Researcher: This site on Methyltransferase type 11, from an unclassified Picosynechococcus, is a largely helical surface rich in phenylalanine, leucine and isoleucine, with a few polar groups among them. How does an 87-residue minibinder cover the greasy side chains while giving the polar groups partners?

The target is: MNLKNQCPVCSAKDAQFLFSLKTGQLIKCSQCHLIYFTPRPSLQQLEEFYNSEDYRNEFSESLMSGTEFATNRYLHFEKALKKYIPKILNQPSRKLLDIGCGTGDFLKAAQDHNWQVSGTEISSLASTKANQKLGKDCIISGEILSLNLPYNHYDVITLYHVIEHLINPNLLIQKAYQLLKPGGIFFIETPNIAGFGAKIKGKEWSQVKPPEHITYFQPNSLRYCLQLADFKTNFIFTASPSIIESTKDMSPIKRKITNAFYQFFPLINMGALLQSISIKTQ

The starting binder is: MFFFDLDDDEREDIRRRWRNPRYRRILRRYFRFFARLFLFFYRNNPRFRRRFDRYFDKADDFERGRLSYEEQVAFILDFFYLLFNFL

Modelled complex:
């Protein structure tokens, strides 16, 4: 046991060992129950990883999922807003910031639905492609904490599959709080370590991949992190990813059975995707 | 073959949802559907039956309605694990 462990969210040092990996281990904070990888990489090591040619090539290949995936992500986001805070969709001007926006596919779908879009992206390759797609000056290249962005400015901030990469997730959440207008919305999506896939596969779960993923959230640890950053109203839920591609070659009966499985998990809060809608106080 | 046990937070979340009549109706439909699916595979597939035989008393209790809702969820998770690794 490494007695020098410090939880990246609550600073507690006591943690339960879960399992070993090639370059470290996953441990669970005894106080807030956050699961995290230790030893944690430096910020410089993460920047070198995400700007490496090998990562860029793998990332570029993964982005071939295209417009249909991004459109479905946007529609799911809009449906969640309708359920929990529908009046945000009735505003005549809606400013959206997507932190870690990649090549801007989600933002393009949002722009097509009358959002005023902005994004930040640490990869200069990705941010260049995003600006080409969205129009000039929508995307700022750089790490969100180092950027000079306007306070109390955005109606919605989205964070899709970013928080699991962060050394200090609470600093980003605090920044998002500052950038939001009073009454503004923070939307997060991240892998759910309490989901069915994680439960049955353990260290073999595809989302257990340090140094890329170093913080592993579940409903209660995400709620705690958001509350620590002064988000007092938080809707925490889980969802299943689309299974259309993975089931397209199945018989109709097998596809129906598989869909029933994936629709069941969110009902017991074990969907593979952990999501939140958080509201900045007025 | 063992799944992880549900922890205290997961058990409490299931009990809370069971106390909600809307969720209870939805969960009962899923439980009924999965009970029929389990019986189909258990009766018609010898490889599935051999893998699931160690859970025989659980399967009998599930069919007879003797399991708490937490136990029904745990049984269904075990069944999903076996089914997905079998298929």
């Amino acid at each position: 046991m490494n007695l020098k462990n410090q939880c990246p969210v609550c600073s507690a040092k006591d943690a339960q060992f879960l399992f070993s990996l090639k370059t470290g281990q996953l441990i669970k904070c005894s106080q807030c129950h956050l699961i995290y990888f230790t030893p944690r990489p430096s910020l410089q090591q993460l920047e070198e990883f995400y700007n490496s040619e090998d990562y860029r090539n793998e990332f570029s290949e993964s982005l071939m999922s295209g417009t249909e995936f991004a459109t479905n992500r946007y529609l799911h986001f809009e449906k969640a807003l309708k359920k929990y805070i529908p009046k945000i969709l009735n505003q005549p001007s809606r400013k959206l910031l997507d932190i870690g926006c990649g090549t801007g596919d989600f933002l393009k779908a949002a722009q097509d639905h009358n959002w005023q879009v902005s994004g930040t992206e640490i990869s200069s390759l990705a941010s260049t492609k995003a600006n080409q797609k969205l129009g000039k000056d929508c995307i700022i290249s750089g790490e969100i904490l180092s950027l000079n962005l306007p306070y109390n400015h955005y109606d919605v901030i989205t964070l899709y599959h970013v928080i699991e990469h962060l050394i200090n997730p609470n600093l980003l959440i605090q920044k998002a709080y500052q950038l939001l207008k009073p009454g503004g919305i923070f939307f997060i999506e991240t892998p759910n370590i309490a989901g069915f896939g994680a439960k049955i596969k353990g260290k073999e779960w595809s989302q257990v991949k340090p140094p890329e993923h170093i913080t592993y959230f579940q409903p209660n640890s995400l709620r705690y992190c958001l509350q620590l950053a002064d988000f007092k109203t938080n809707f925490i839920f889980t969802a299943s990813p689309s299974i259309i591609e993975s089931t397209k070659d199945m018989s109709p009966i097998k596809r129906k059975i598989t869909n029933a499985f994936y629709q069941f998990f969110p009902l017991i809060n074990m969907g593979a995707l952990l999501q939140s809608i958080s509201i900045k106080t007025q | 073959m063992f799944f992880f046990d549900l922890d205290d937070d997961e058990r409490e979340d299931i009990r809370r949802r069971w106390r909600n009549p809307r969720y209870r109706r939805i969960l009962r439909r899923y439980f009924r559907f999965f009970a029929r699916l389990f019986l189909f595979f258990y009766r018609n597939n010898p490889r599935f039956r051999r893998r699931f035989d160690r859970y025989f008393d659980k399967a009998d209790d599930f069919e007879r309605g003797r399991l708490s809702y937490e136990e029904q969820v745990a049984f269904i998770l075990d069944f999903f694990y076996l089914l997905f690794n079998f298929l």

Modeller: Every structure and binding effect here is computed, and none is measured. At the start, binder helices 2 and 4 cover the hydrophobic patch around target Phe261 and Phe264. On helix 1, Asp9 hydrogen-bonds to target Asn220, and Glu10 forms a salt bridge with target Lys199.

Researcher: What happens with tryptophan in place of Arg17, on binder helix 1?

Modeller: Predicted affinity is far lower. Arg17 hydrogen-bonds to the backbone of target Leu267 and lies against Leu267, Ile268 and Asn269. A rigid indole may be unable to copy that reach, though the mutant has no reliable pose to inspect.

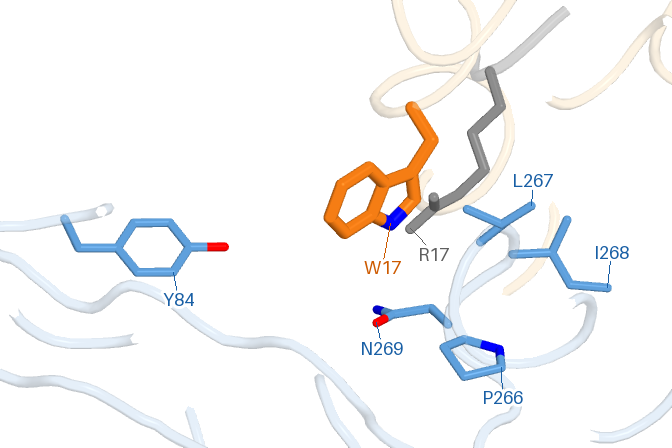
Tryptophan (orange) in place of binder Arg17 (gray), with target Tyr84, Leu267, Ile268 and Asn269 in blue. Each close-up shows one of several predicted models, with close polar atoms joined by dashes; a bond that most other predictions lack is treated as absent in the text.

Researcher: And isoleucine in place of Leu6, with glutamate in place of Arg17?

Modeller: The pair is predicted to diminish binding, and its placement is uncertain. Loop residue Leu6 only grazes target Met270. Glutamate cannot donate arginine's hydrogen bond, a plausible cost, but either edit could contribute.

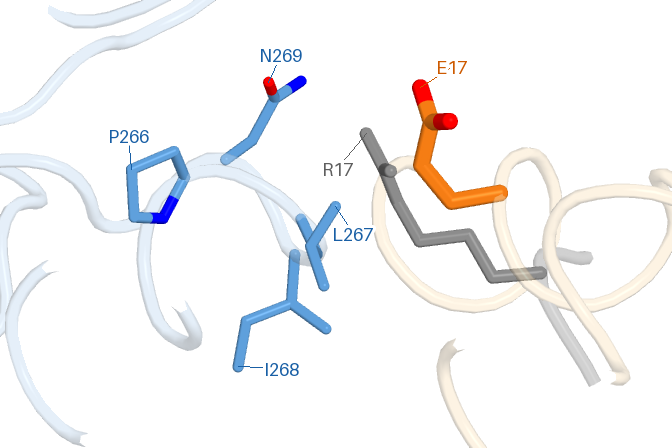
Glutamate in place of Arg17, near target Leu267, Ile268 and Asn269.

Researcher: What about phenylalanine in place of Arg17?

Modeller: This mutant is predicted to bind far more weakly, again without a dependable pose. All three replacements give up a flexible, positively charged donor, which I infer suits the target backbone in this parent sequence.

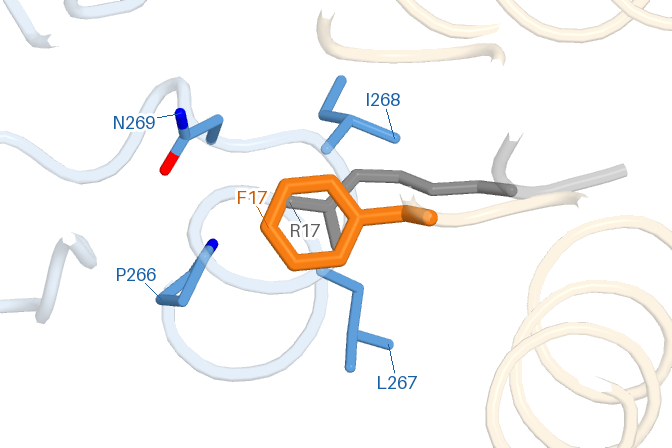
Phenylalanine in place of Arg17, with target Pro266 through Asn269.

Researcher: Tryptophan in place of Phe3, with arginine in place of Phe79?

Modeller: Predicted affinity is lower. Loop residue Phe3 rests on target Ile200, while Phe79 on helix 4 just brushes target Phe261. Extra bulk or a charge near the greasy patch could be responsible, but the pose is too uncertain to tell.

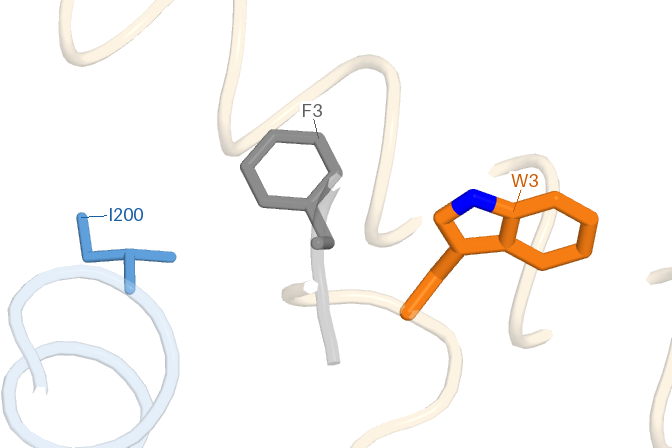
Tryptophan in place of Phe3, overlaid on the parent sequence's pose beside target Ile200.

Researcher: How about valine in place of Phe31 and leucine in place of Phe80?

Modeller: Predicted affinity is about unchanged, so the parent sequence stays. On helix 2, Val31 gives up steady contact with target Phe264. On helix 4, Leu80 loses target Phe196 but keeps Phe261, Phe264 and Phe265. Neither binder ring appears essential.

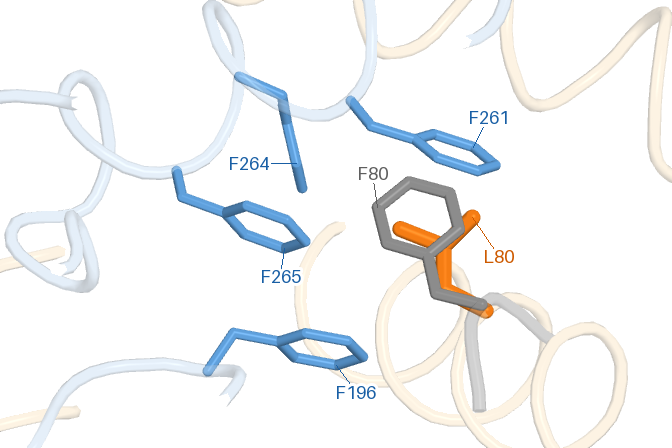
Leucine in place of Phe80, among target Phe196, Phe261, Phe264 and Phe265.

Researcher: Glutamate in place of Phe34, plus tyrosine in place of Ile76?

Modeller: Together they are predicted to destabilize the complex, with no trustworthy pose. Phe34 on helix 2 covers target Ala260, Phe261 and Phe264, and Ile76 on helix 4 also meets Phe264. Burying a carboxylate there is probably costly, and tyrosine may crowd the site.

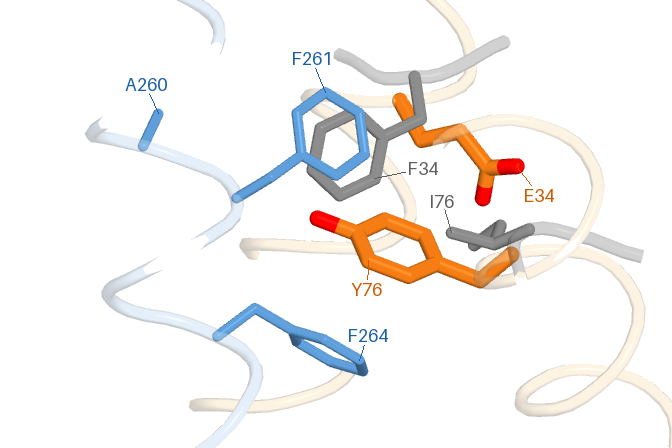
Glutamate in place of Phe34 and tyrosine in place of Ile76, near target Ala260, Phe261 and Phe264.

Researcher: On helix 2, what about isoleucine in place of Leu27 and histidine in place of Tyr30?

Modeller: Predicted binding is much the same, and the pair is not kept. Both positions still touch target Phe264 and Leu267, perhaps the contacts that matter most, although the smaller His30 loses target Ala260 and Gln263.

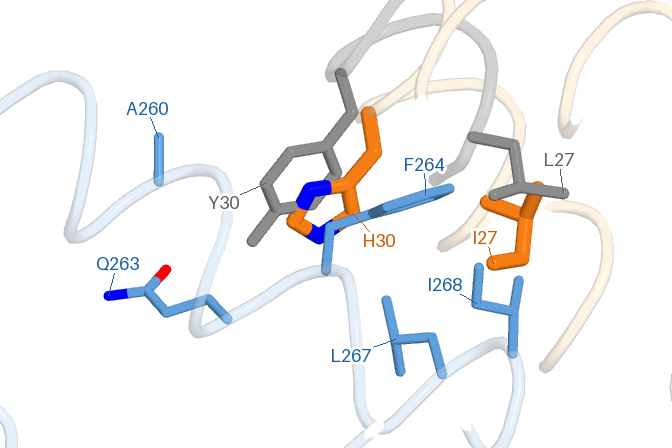
Isoleucine in place of Leu27 and histidine in place of Tyr30, with target Ala260, Gln263, Phe264 and Leu267.

Researcher: And leucine in place of Ile14, with histidine in place of Tyr30?

Modeller: This mutant is predicted to bind far more tightly and becomes the parent sequence. On helix 1, Leu14 reaches target Ile268, whereas Ile14 has no stable contact. His30 keeps target Phe264 and Leu267, and binder Asp9 gains contacts including a salt bridge to target Lys28. Leucine branches farther from the backbone and favors helices, so it may seat helix 1 better, but no mutant isolates it.

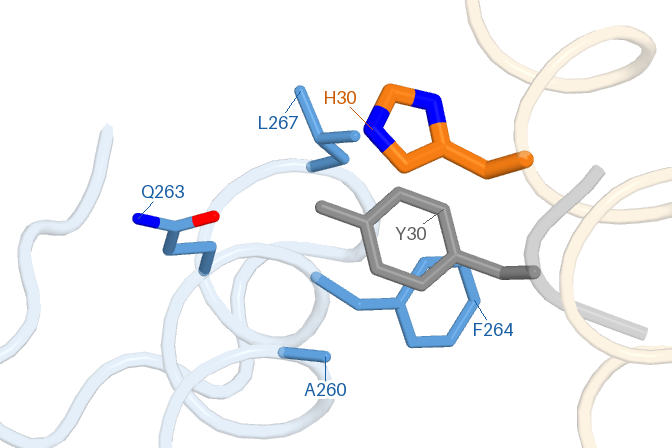
Histidine in place of Tyr30, beside target Ala260, Gln263, Phe264 and Leu267.

Researcher: What comes of threonine in place of Tyr23 and alanine in place of Ile76?

Modeller: They are predicted to diminish binding. In this parent sequence, Tyr23 on helix 2 touches target Leu267 and hydrogen-bonds to its backbone. Threonine does neither, probably being too short. Ala76 keeps target Phe264 but loses Phe261, so both edits may cost something.

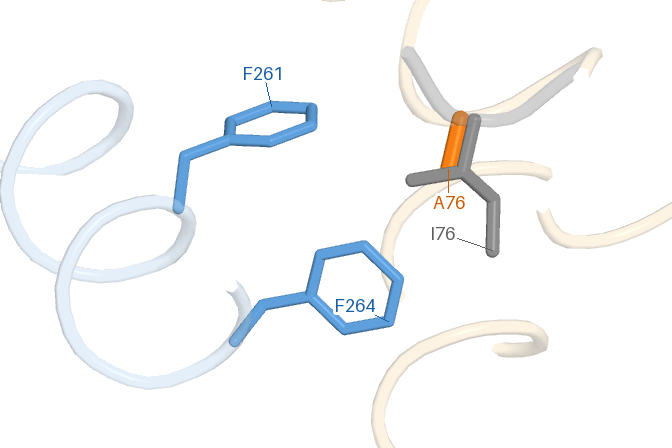
Alanine in place of Ile76, near target Phe261 and Phe264.

Researcher: Glutamine in place of Ile26, with alanine in place of Phe80?

Modeller: Predicted affinity is higher, and both edits carry forward. Gln26 on helix 2 still meets target Leu267, and Ala80 still meets target Phe196, Phe261 and Phe265. Binder Leu27 gains target Leu267, while Asp9 loses its salt bridge. These contacts do not clearly explain the gain.

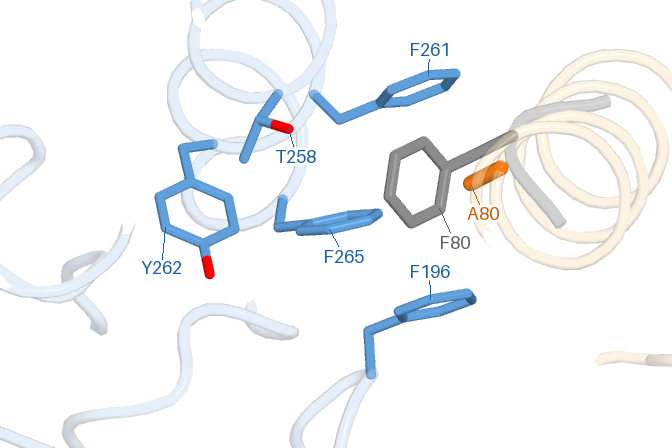
Alanine in place of Phe80, among target Phe196, Phe261 and Phe265.

Researcher: What does isoleucine in place of His30 do?

Modeller: It is predicted to destabilize the complex greatly. Ile30 keeps target Gln263 and Phe264 but loses Leu267, and binder Glu10 and Ile76 lose packing against target Met270 and Phe261, respectively. A flat, polar ring seems to fit here better than a branched aliphatic group.

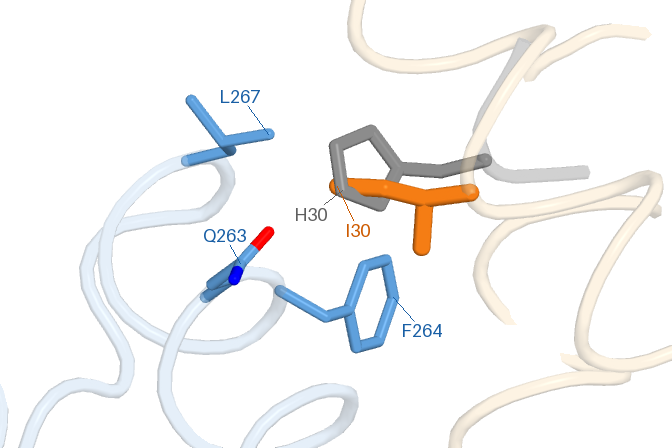
Isoleucine in place of His30, with target Gln263, Phe264 and Leu267.

Researcher: And tyrosine in place of Asp13, on helix 1?

Modeller: That edit is predicted to boost binding and joins the parent sequence. Aspartate's hydrogen bond to target Asn269 gives way to packing against Ile268 and Asn269, and binder Leu14 regains target Ile268. Covering that hydrophobic side chain apparently outweighs the lost bond.

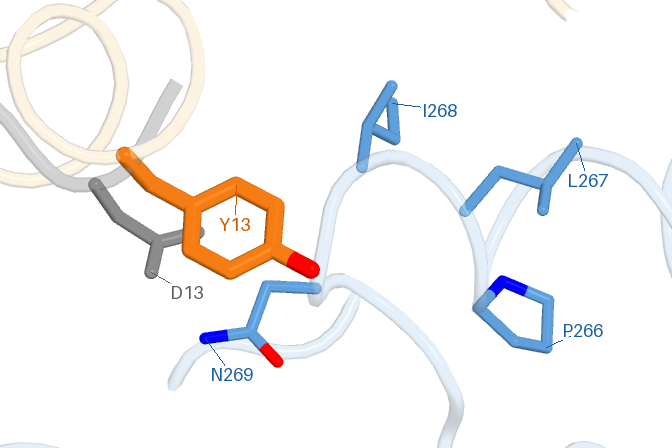
Tyrosine in place of Asp13, beside target Ile268 and Asn269.

Researcher: How about tryptophan in place of Gln26 and methionine in place of His30?

Modeller: The mutant is predicted to bind more weakly. Trp26 stays on target Leu267, while Met30 trades that residue for target Ala260. Losing Leu267 echoes isoleucine at position 30, though tryptophan's bulk could also matter.

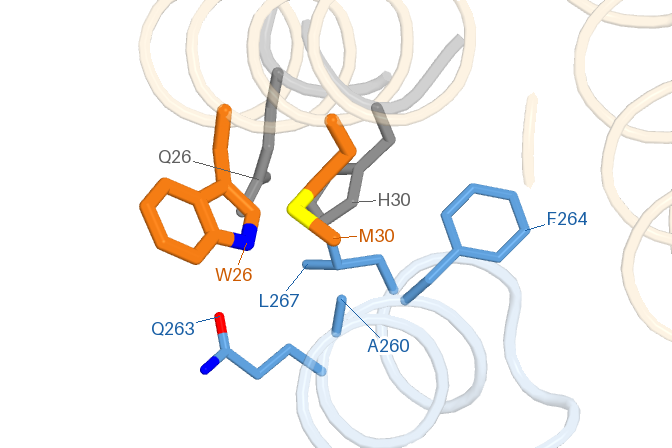
Tryptophan in place of Gln26 and methionine in place of His30, near target Ala260, Gln263, Phe264 and Leu267.

Researcher: Phenylalanine in place of Leu14, with methionine in place of Tyr23?

Modeller: Predicted affinity is much lower. Phe14 still touches target Ile268, but Met23 lacks tyrosine's hydroxyl and loses both the hydrogen bond and the packing at target Leu267. That resembles threonine at 23, although each comes with a second edit.

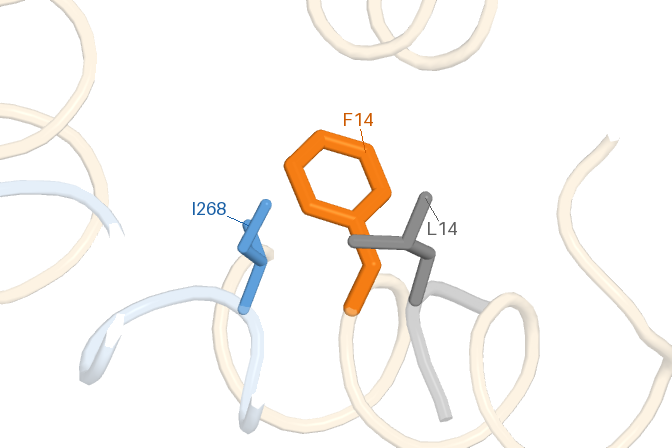
Phenylalanine in place of Leu14, next to target Ile268.

Researcher: And aspartate in place of Leu27, with tryptophan in place of Phe34?

Modeller: They are predicted to diminish binding sharply. Asp27 only skims target Phe264 and Leu267, which leucine covers, and Trp34 keeps target Ala260 and Phe261 but loses Phe264. The hydrogen bond to Leu267 passes from binder Tyr23 to Arg17. A charge and a larger ring may together unseat helix 2.

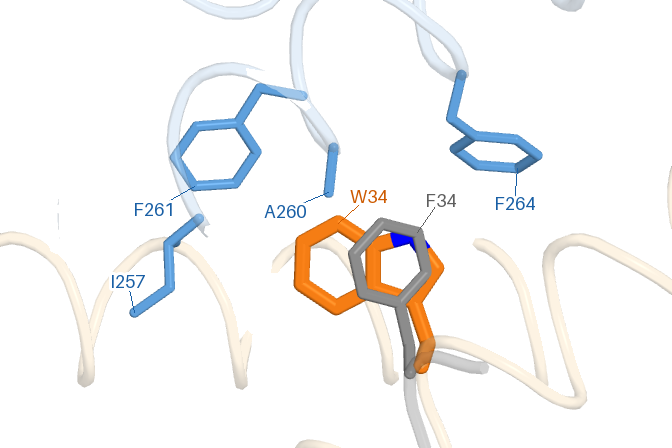
Tryptophan in place of Phe34, with target Ile257, Ala260, Phe261 and Phe264.

Researcher: Which design comes out best overall?

Modeller: The one carrying Tyr13, Leu14, Gln26, His30 and Ala80. It is predicted to bind far more tightly than the start, with a confidently modelled interface.

Its sequence is: MFFFDLDDDEREYLRRRWRNPRYRRQLRRHFRFFARLFLFFYRNNPRFRRRFDRYFDKADDFERGRLSYEEQVAFILDFAYLLFNFL

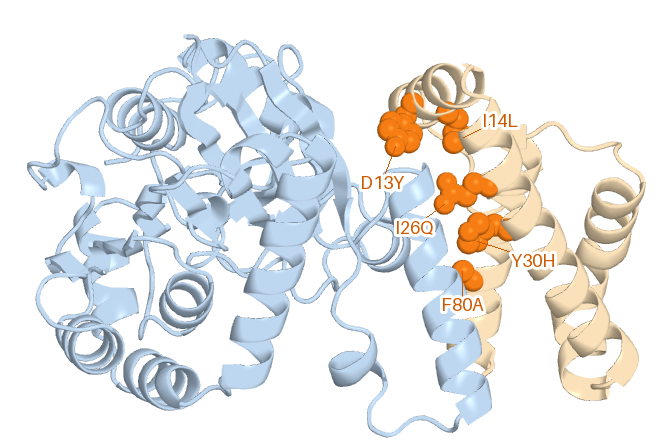
The whole final complex, with the target pale blue, the binder pale orange and side chains that differ from the start as orange spheres.

Researcher: So what does this target want from a binder?

Modeller: The predictions favor hydrophobic cover for target Phe261, Phe264 and Leu267, supplied by binder Leu27, Phe34 and Ile76, while position 80 can be as small as alanine. They favor Tyr13 and Leu14 over target Ile268, and a polar ring at 30 that reaches target Leu267. They also favor a long hydrogen-bond donor for the Leu267 backbone, initially binder Arg17 and later Tyr23. Binder Asp9 and Glu10 keep their polar partners, though no edit tests them.

They disfavor aromatic replacements for Arg17 while it holds that bond, and isoleucine at 30. Less certainly, because the evidence comes from paired edits, they disfavor removing Tyr23 or putting acidic side chains at 27 or 34.